# A nanobody against a Bacteroidales GxxExxY protein

Our starting design is a nanobody that sits against a GxxExxY protein from Bacteroidales, using all three CDR loops and part of its framework. Every structure and outcome here is computed, so what we say about binding is a prediction, not a measurement.

The target: MPLNEEYVQIGYDIIASAFEVRNSIGRGLREKFYEGALAYEISQKGYEVKRQVLIPAIYKGVVVEEAYKADIVVDNRVIIEVKAVGQMKENECRQLLTYLKLSDYRLGYLINFGAKLFKPGKVSETMPYKNGIYRFVNNI

The starting nanobody: EVQLVESGGGLVQAGESLRLSCAASGSDVSISVSGWYRQPPGKQREGVAAITRGGRTSYAESVKGRFAISKANAKNTVYLQMNSLRPEDTAVYYCKVHDINGSYWGQGTQVTVSS

Backbone model:
Amino acid sequence: MPLNEEYVQIGYDIIASAFEVRNSIGRGLREKFYEGALAYEISQKGYEVKRQVLIPAIYKGVVVEEAYKADIVVDNRVIIEVKAVGQMKENECRQLLTYLKLSDYRLGYLINFGAKLFKPGKVSETMPYKNGIYRFVNNI
Amino acid sequence: EVQLVESGGGLVQAGESLRLSCAASGSDVSISVSGWYRQPPGKQREGVAAITRGGRTSYAESVKGRFAISKANAKNTVYLQMNSLRPEDTAVYYCKVHDINGSYWGQGTQVTVSS
Repeated sequence: MPLNEEYVQIGYDIIASAFEVRNSIGRGLREKFYEGALAYEISQKGYEVKRQVLIPAIYKGVVVEEAYKADIVVDNRVIIEVKAVGQMKENECRQLLTYLKLSDYRLGYLINFGAKLFKPGKVSETMPYKNGIYRFVNNI
Repeated sequence: EVQLVESGGGLVQAGESLRLSCAASGSDVSISVSGWYRQPPGKQREGVAAITRGGRTSYAESVKGRFAISKANAKNTVYLQMNSLRPEDTAVYYCKVHDINGSYWGQGTQVTVSS
């Protein structure tokens, strides 16, 4: 099922917020600083923003309580993972889609504030990801 | 805070059905994952069924095919349909509900299946 207009708007605002953070403070700070700044910018656009959210999964009739901890969740709809590294590892680039599928979240962003190229990239490109912003969709 | 109200337990004969309900209420309730657990007499609490926000389900092997978990998002309620009940299904059944703020347990409801 395709993402509706509300998801599209949240996505635009997430990217705009990420640009505001990168343009204001550049590269070279710790992940937690970028996570806090990004959460602030998104909240200023009127969204409910929560940080460090435990997202459970299910397995054979049990709930796995600490299956995943999301850096930022926007309006209980969109997951954001924040990085501040020079080069991303392959497993880091693939983890978000796996967690979207396990949690039934439909939309996620991987945002690396340490990237030299701070712009959207394509998830189809060869890893490691070089751009700073990647959008993942779980079509459910 | 989130409050859970369980209902639907009781005494039934083997082969009969029961439907358990667990209604979640609170000022900002949005259930993400829910599950049913049970504690048989003299045994530890065990998982029975779980359902995600998107409606994916999973089951313990011992109940697969006989029990069905479902939910009504508009009512913040999760259900457990228990068919073809057996004496070994006798237990106190607990619902567990997760939202973005945490997890919550119900007080439990007794299900007794006589042969």

We number sequentially along each chain, without an antibody numbering scheme. The binder's framework residues Y37 and V48 hydrogen-bond to the backbone of target V63 and G61, and its V33 rests on target P56 and V63. CDR2 runs from target I58 across to the loop holding D104 and Y105. CDR3 meets target E65, K50 and N76.

At each step we mutate the best design so far, the parent, and compare the result with it. Mutations always refer to the binder.

## CDR2 and the tip of CDR3

We begin in CDR2 with T52->F/R53->V, which is predicted to be strongly deleterious. In the parent, T52 touches target I58 and hydrogen-bonds to D104, while R53 hydrogen-bonds to target N76 and Y105. The variant cannot be placed reliably, so we have only the old contacts to reason from. Neither new side chain can make those bonds, a likely cost, though we cannot divide it between them.

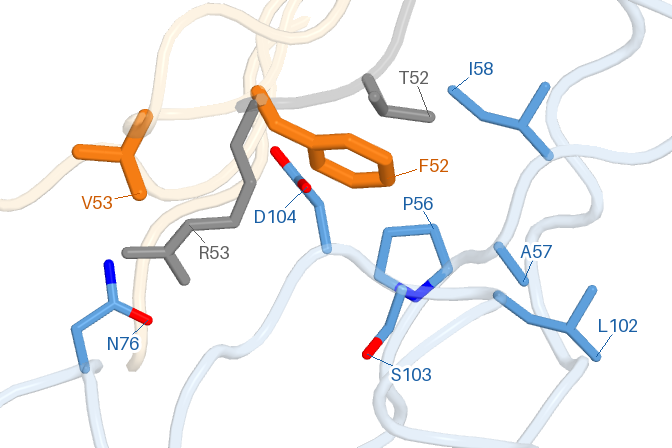
T52->F/R53->V near target I58, N76 and D104, with old side chains gray, new ones orange and target residues blue. Only one of the repeated predictions is pictured each time, with dashes for its possible hydrogen bonds; the discussion ignores those that don't recur across predictions.

Next comes D28->A/R53->N/R56->N, and the prediction is deleterious, again with an uncertain placement. D28, in CDR1, has no stable contact to lose. R56, however, forms a salt bridge with target D104 and bonds to the backbone of K101 and L102, in a target helix. Asparagine is polar, but it probably lacks the reach or charge to stand in for these arginines.

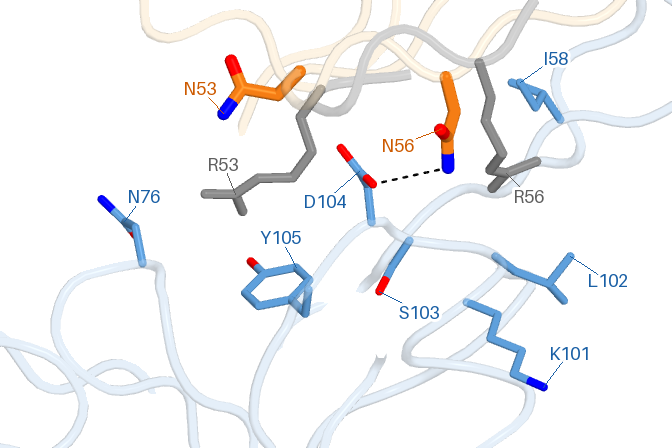
R53->N and R56->N beside target N76, K101, L102, D104 and Y105.

Step three, G54->A/G55->D/I100->V, is also predicted to be deleterious and yields no trustworthy structure. The parent's G54 backbone bonds to target D104, with G55 just beside it, so an aspartate there might meet a like charge. In CDR3, I100 lies against target K50, V53, V73 and N76. Any of the three changes could be responsible.

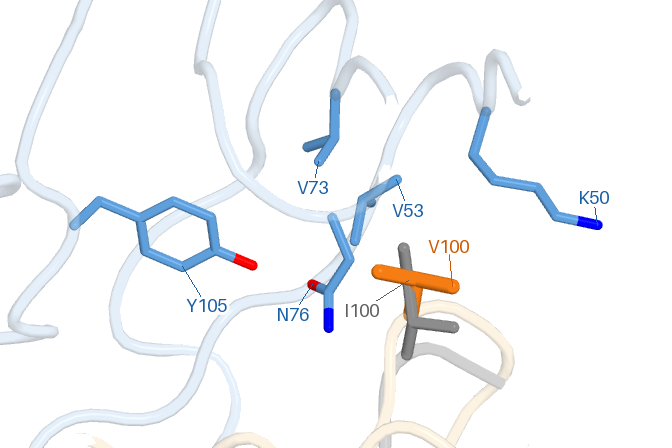
I100->V among target K50, V53, V73 and N76.

Now a single mutation in CDR2, S58->Q, with a strongly deleterious prediction. The serine fits against target I58 and K60 and bonds to the backbone of G61. We have no dependable view of the glutamine, but a reasonable inference is that it is too long for this close approach.

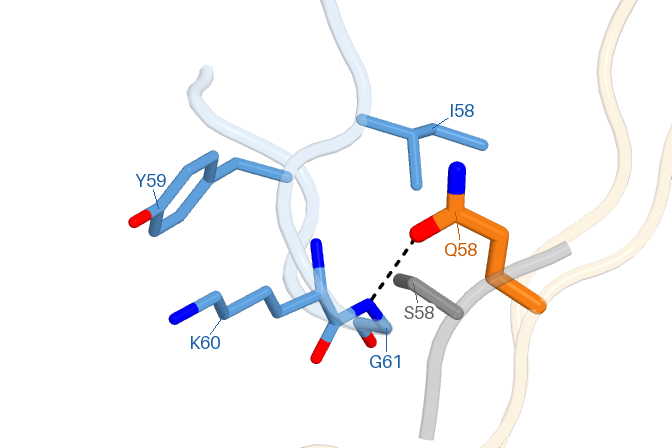
S58->Q beside target I58, K60 and G61.

What about I100->V alone? It is predicted to be deleterious, and the binding geometry is unresolved. Valine is a carbon shorter than isoleucine and may cover target K50, V53 and V73 less well, while offering no polar interaction in exchange. This mutation could account for step three, so we cannot convict the glycine substitutions there.

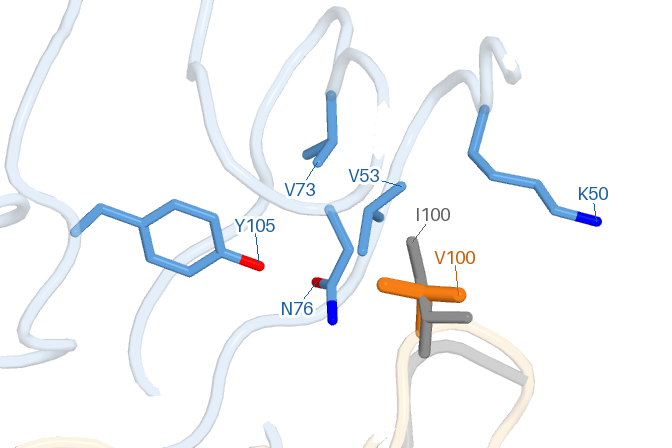
I100->V with target K50, V53, V73, N76 and Y105.

Combining V33->M/R56->H/S58->Q is predicted to be strongly deleterious, with no reliable complex. Methionine replaces a compact CDR1 contact with target P56 and V63, and histidine is unlikely to keep the salt bridge to D104. But S58->Q does comparable damage alone, so we learn little about the other two.

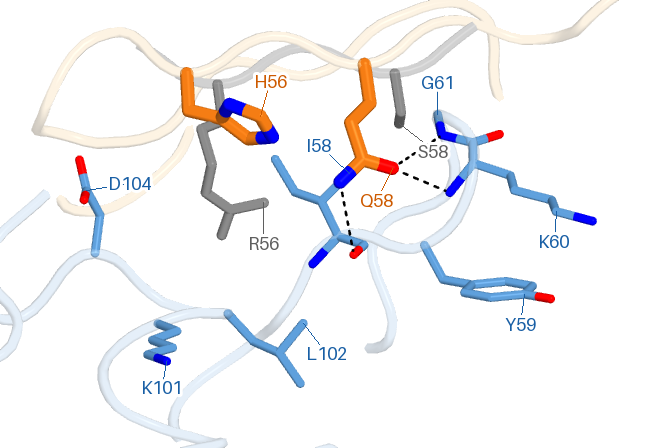
R56->H and S58->Q near target I58, K60, G61, L102 and D104.

Step seven tests R56->Y by itself, and it is predicted to be deleterious. Its position on the target remains uncertain. Arginine's flexible, positive side chain suits both the acidic target D104 and the backbone at K101 and L102, and a rigid, neutral ring presumably serves them less well.

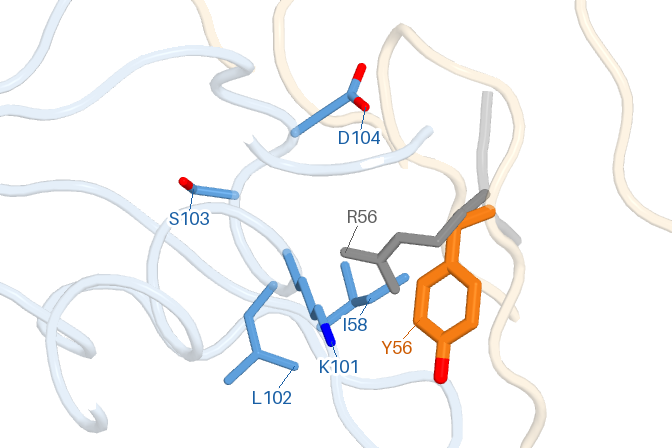
R56->Y facing target K101, L102 and D104.

## Around the target's I58 and V63

We turn to T52->Q/H98->W, which is predicted to be beneficial and becomes the new parent. Q52 gives up threonine's hydrogen bond to target D104, but keeps touching I58, lies along S103 and D104, and bonds to the backbone of L102. In CDR3, W98 keeps histidine's contacts with target P56, V63 and E65, including the hydrogen bond to E65. Binder I31 also comes to touch target N76. Longer polar reach and a broader ring are both plausible gains, and we cannot separate them.

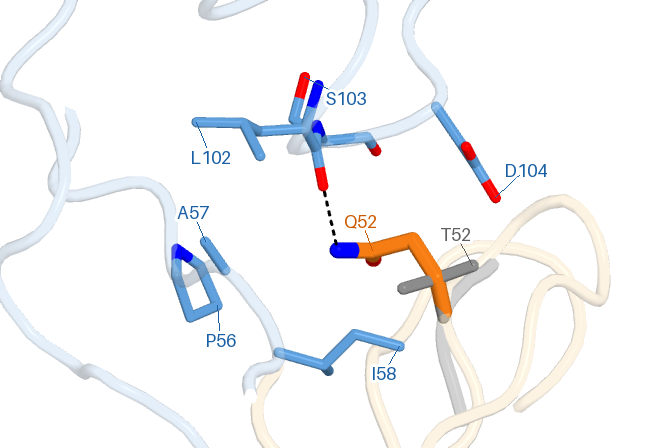
T52->Q among target I58, L102, S103 and D104.

On this parent, A50->I is predicted to be strongly deleterious. The CDR2 alanine sits directly against target I58, on a strand. No credible complex emerges for the variant, but crowding is a likely explanation: a hydrophobic neighbour does not guarantee room for a larger hydrophobic residue.

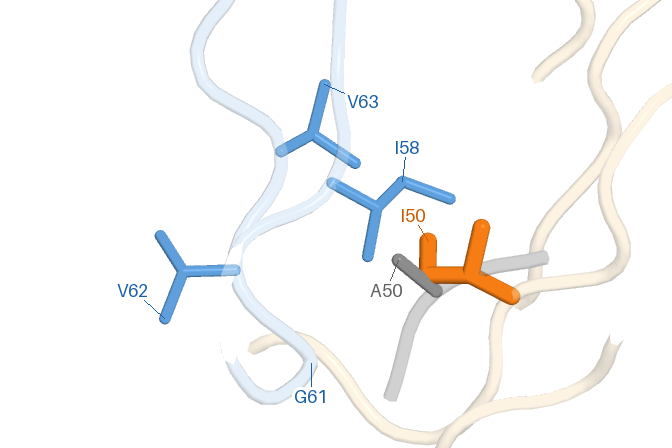
A50->I next to target I58, G61 and V63.

For R53->W, too, the prediction is strongly deleterious, without a settled binding mode. Arginine bonds to both the side chain and backbone of target N76, bonds to Y105, and lies against D104. Tryptophan offers surface but probably cannot reproduce that network. This time, position 53 alone is enough to explain the loss.

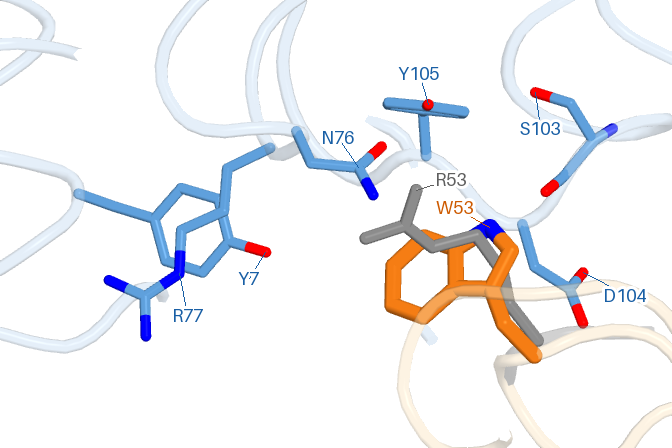
R53->W, overlaid on the parent's pose, near target N76, D104 and Y105.

In CDR3, W98->F/I100->D/N101->Y is predicted to be neutral, so we keep the parent. F98 retains the packing but loses the hydrogen bond to target E65. D100 leaves target V73 and N76, gaining a salt bridge with K50 and a backbone bond with L54. Y101 loses asparagine's bond to target K50 and only grazes the surface. Elsewhere, binder A49 gains a backbone bond with target G61, while I31 and R53 loosen their hold around N76. The gains and losses may simply cancel.

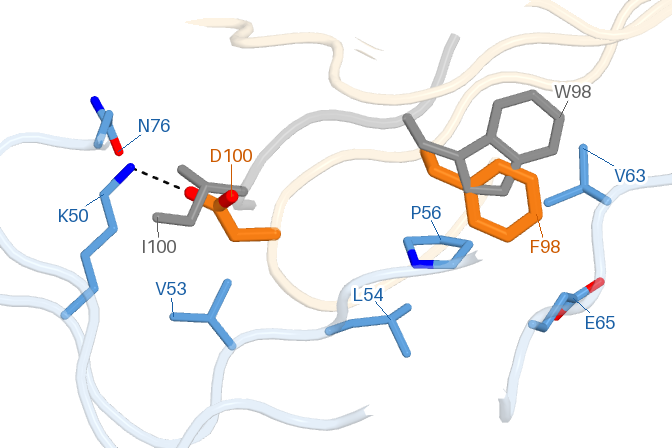
W98->F and I100->D with target K50, L54, P56, V63 and E65.

## The K60 turn, N76 and K50 on the target

Back in CDR2, S58->T/Y59->L is predicted to be deleterious. T58 keeps serine's contact with target I58 and its bond to the G61 backbone, and presses against G61 as well. Position 59 is marginal as either tyrosine or leucine. These contacts do not explain the decline.

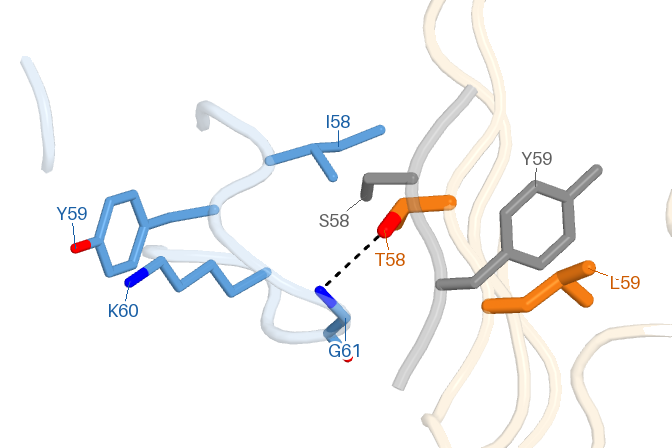
S58->T/Y59->L beside target I58, K60 and G61.

Step thirteen, T57->S/Y59->E/N101->R, is likewise predicted to be deleterious. S57 loses a faint contact with target I58, E59 forms no salt bridge with nearby target K60, and R101 abandons the bond to target K50, perhaps because both are positive. Binder S30 and V33 gain contacts, but I31 leaves target N76, S58 leaves target I58, and W98 loses its bond to E65. The cost may be spread across the interface.

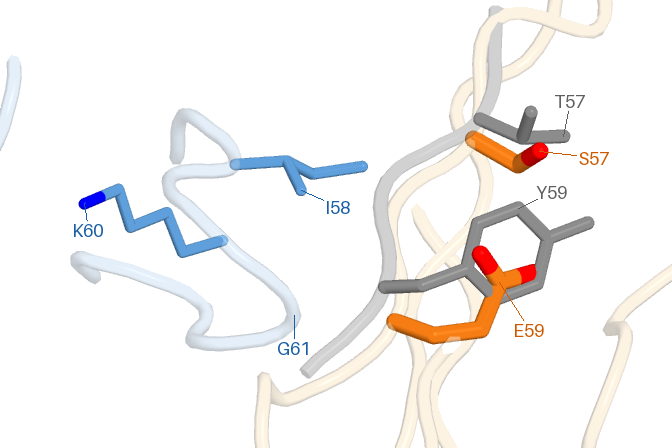
T57->S and Y59->E near target I58, K60 and G61.

In CDR1, the single mutation I31->T is predicted to be beneficial, and we carry it forward. Isoleucine merely rests against target N76, whereas threonine hydrogen-bonds to it. A small hydroxyl-bearing side chain appears to suit this polar loop residue better.

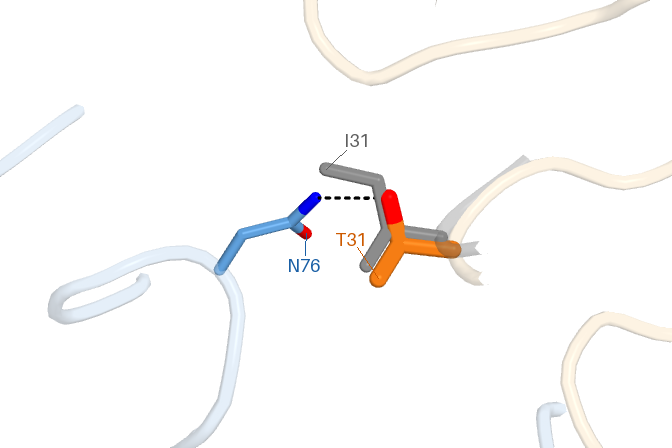
I31->T beside target N76.

With G55->P/S58->G/I100->D, the prediction is beneficial, and this becomes the parent. P55 reaches target I140, where glycine only skimmed D104. G58 gives up serine's contacts, while its neighbour Y59 gains backbone bonds with target K60 and G61; removing the side chain may let the backbones approach. Binder A60 loses its own backbone bond to target K60. Binder R56 trades its salt bridge with D104 and its bond to L102 for a backbone bond to D104.

D100 forms a salt bridge and a backbone bond with target K50, although it leaves V53 and V73 and lies near the like-charged E48. Unlike valine, it offers something in return for lost packing. Still, it appears only in combinations, one of them neutral, so the credit belongs to the three mutations together.

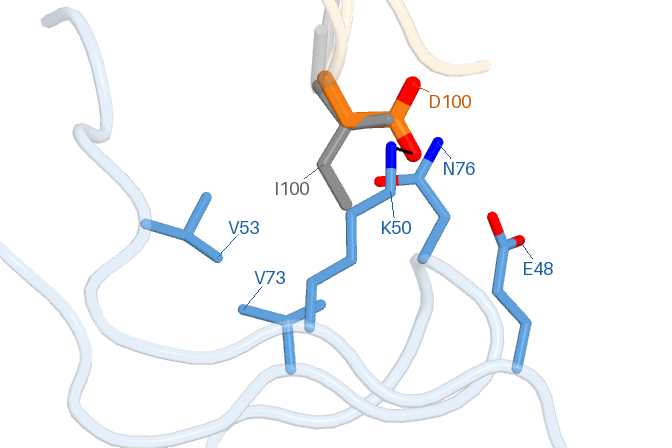
I100->D among target E48, K50, V53, V73 and N76.

## The whole interface

That design is the best overall, carrying I31->T/T52->Q/G55->P/S58->G/H98->W/I100->D. It is predicted to be a large improvement on the start, with moderate confidence in the modelled interface.

Its sequence: EVQLVESGGGLVQAGESLRLSCAASGSDVSTSVSGWYRQPPGKQREGVAAIQRGPRTGYAESVKGRFAISKANAKNTVYLQMNSLRPEDTAVYYCKVWDDNGSYWGQGTQVTVSS

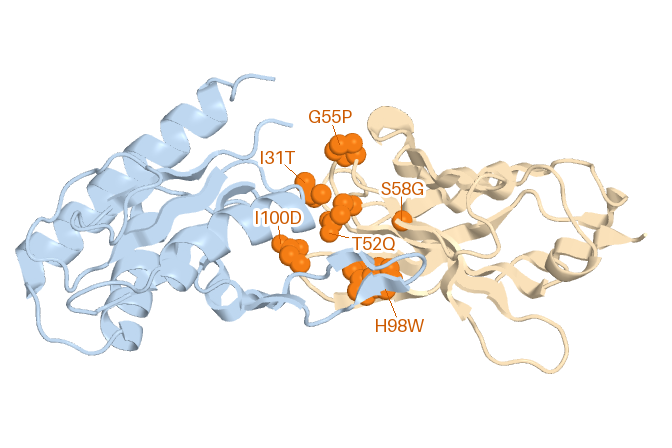
The final complex, with the target pale blue, the binder pale orange and side chains that differ from the start as orange spheres.

So what does this target want? The predictions favor arginine at binder position 53, bridging target N76 and Y105, and arginine at 56, near L102 and D104. They favor very small residues at 50 and 58, where the binder closes on target I58 and G61, supported by backbone bonds from 48 and 59. Threonine is preferred to isoleucine at 31, although its bond to N76 is not evident in the final model.

With less certainty, since they arrive in combinations, the predictions favor a long polar side chain at 52, proline at 55, and a hydrogen-bonding aromatic at 98 over target V63 and E65. Position 100 accommodates isoleucine for packing or aspartate to pair with target K50. They argue against bulk at 50 and 58, aromatic replacements for the two arginines, and trimming 100 to valine.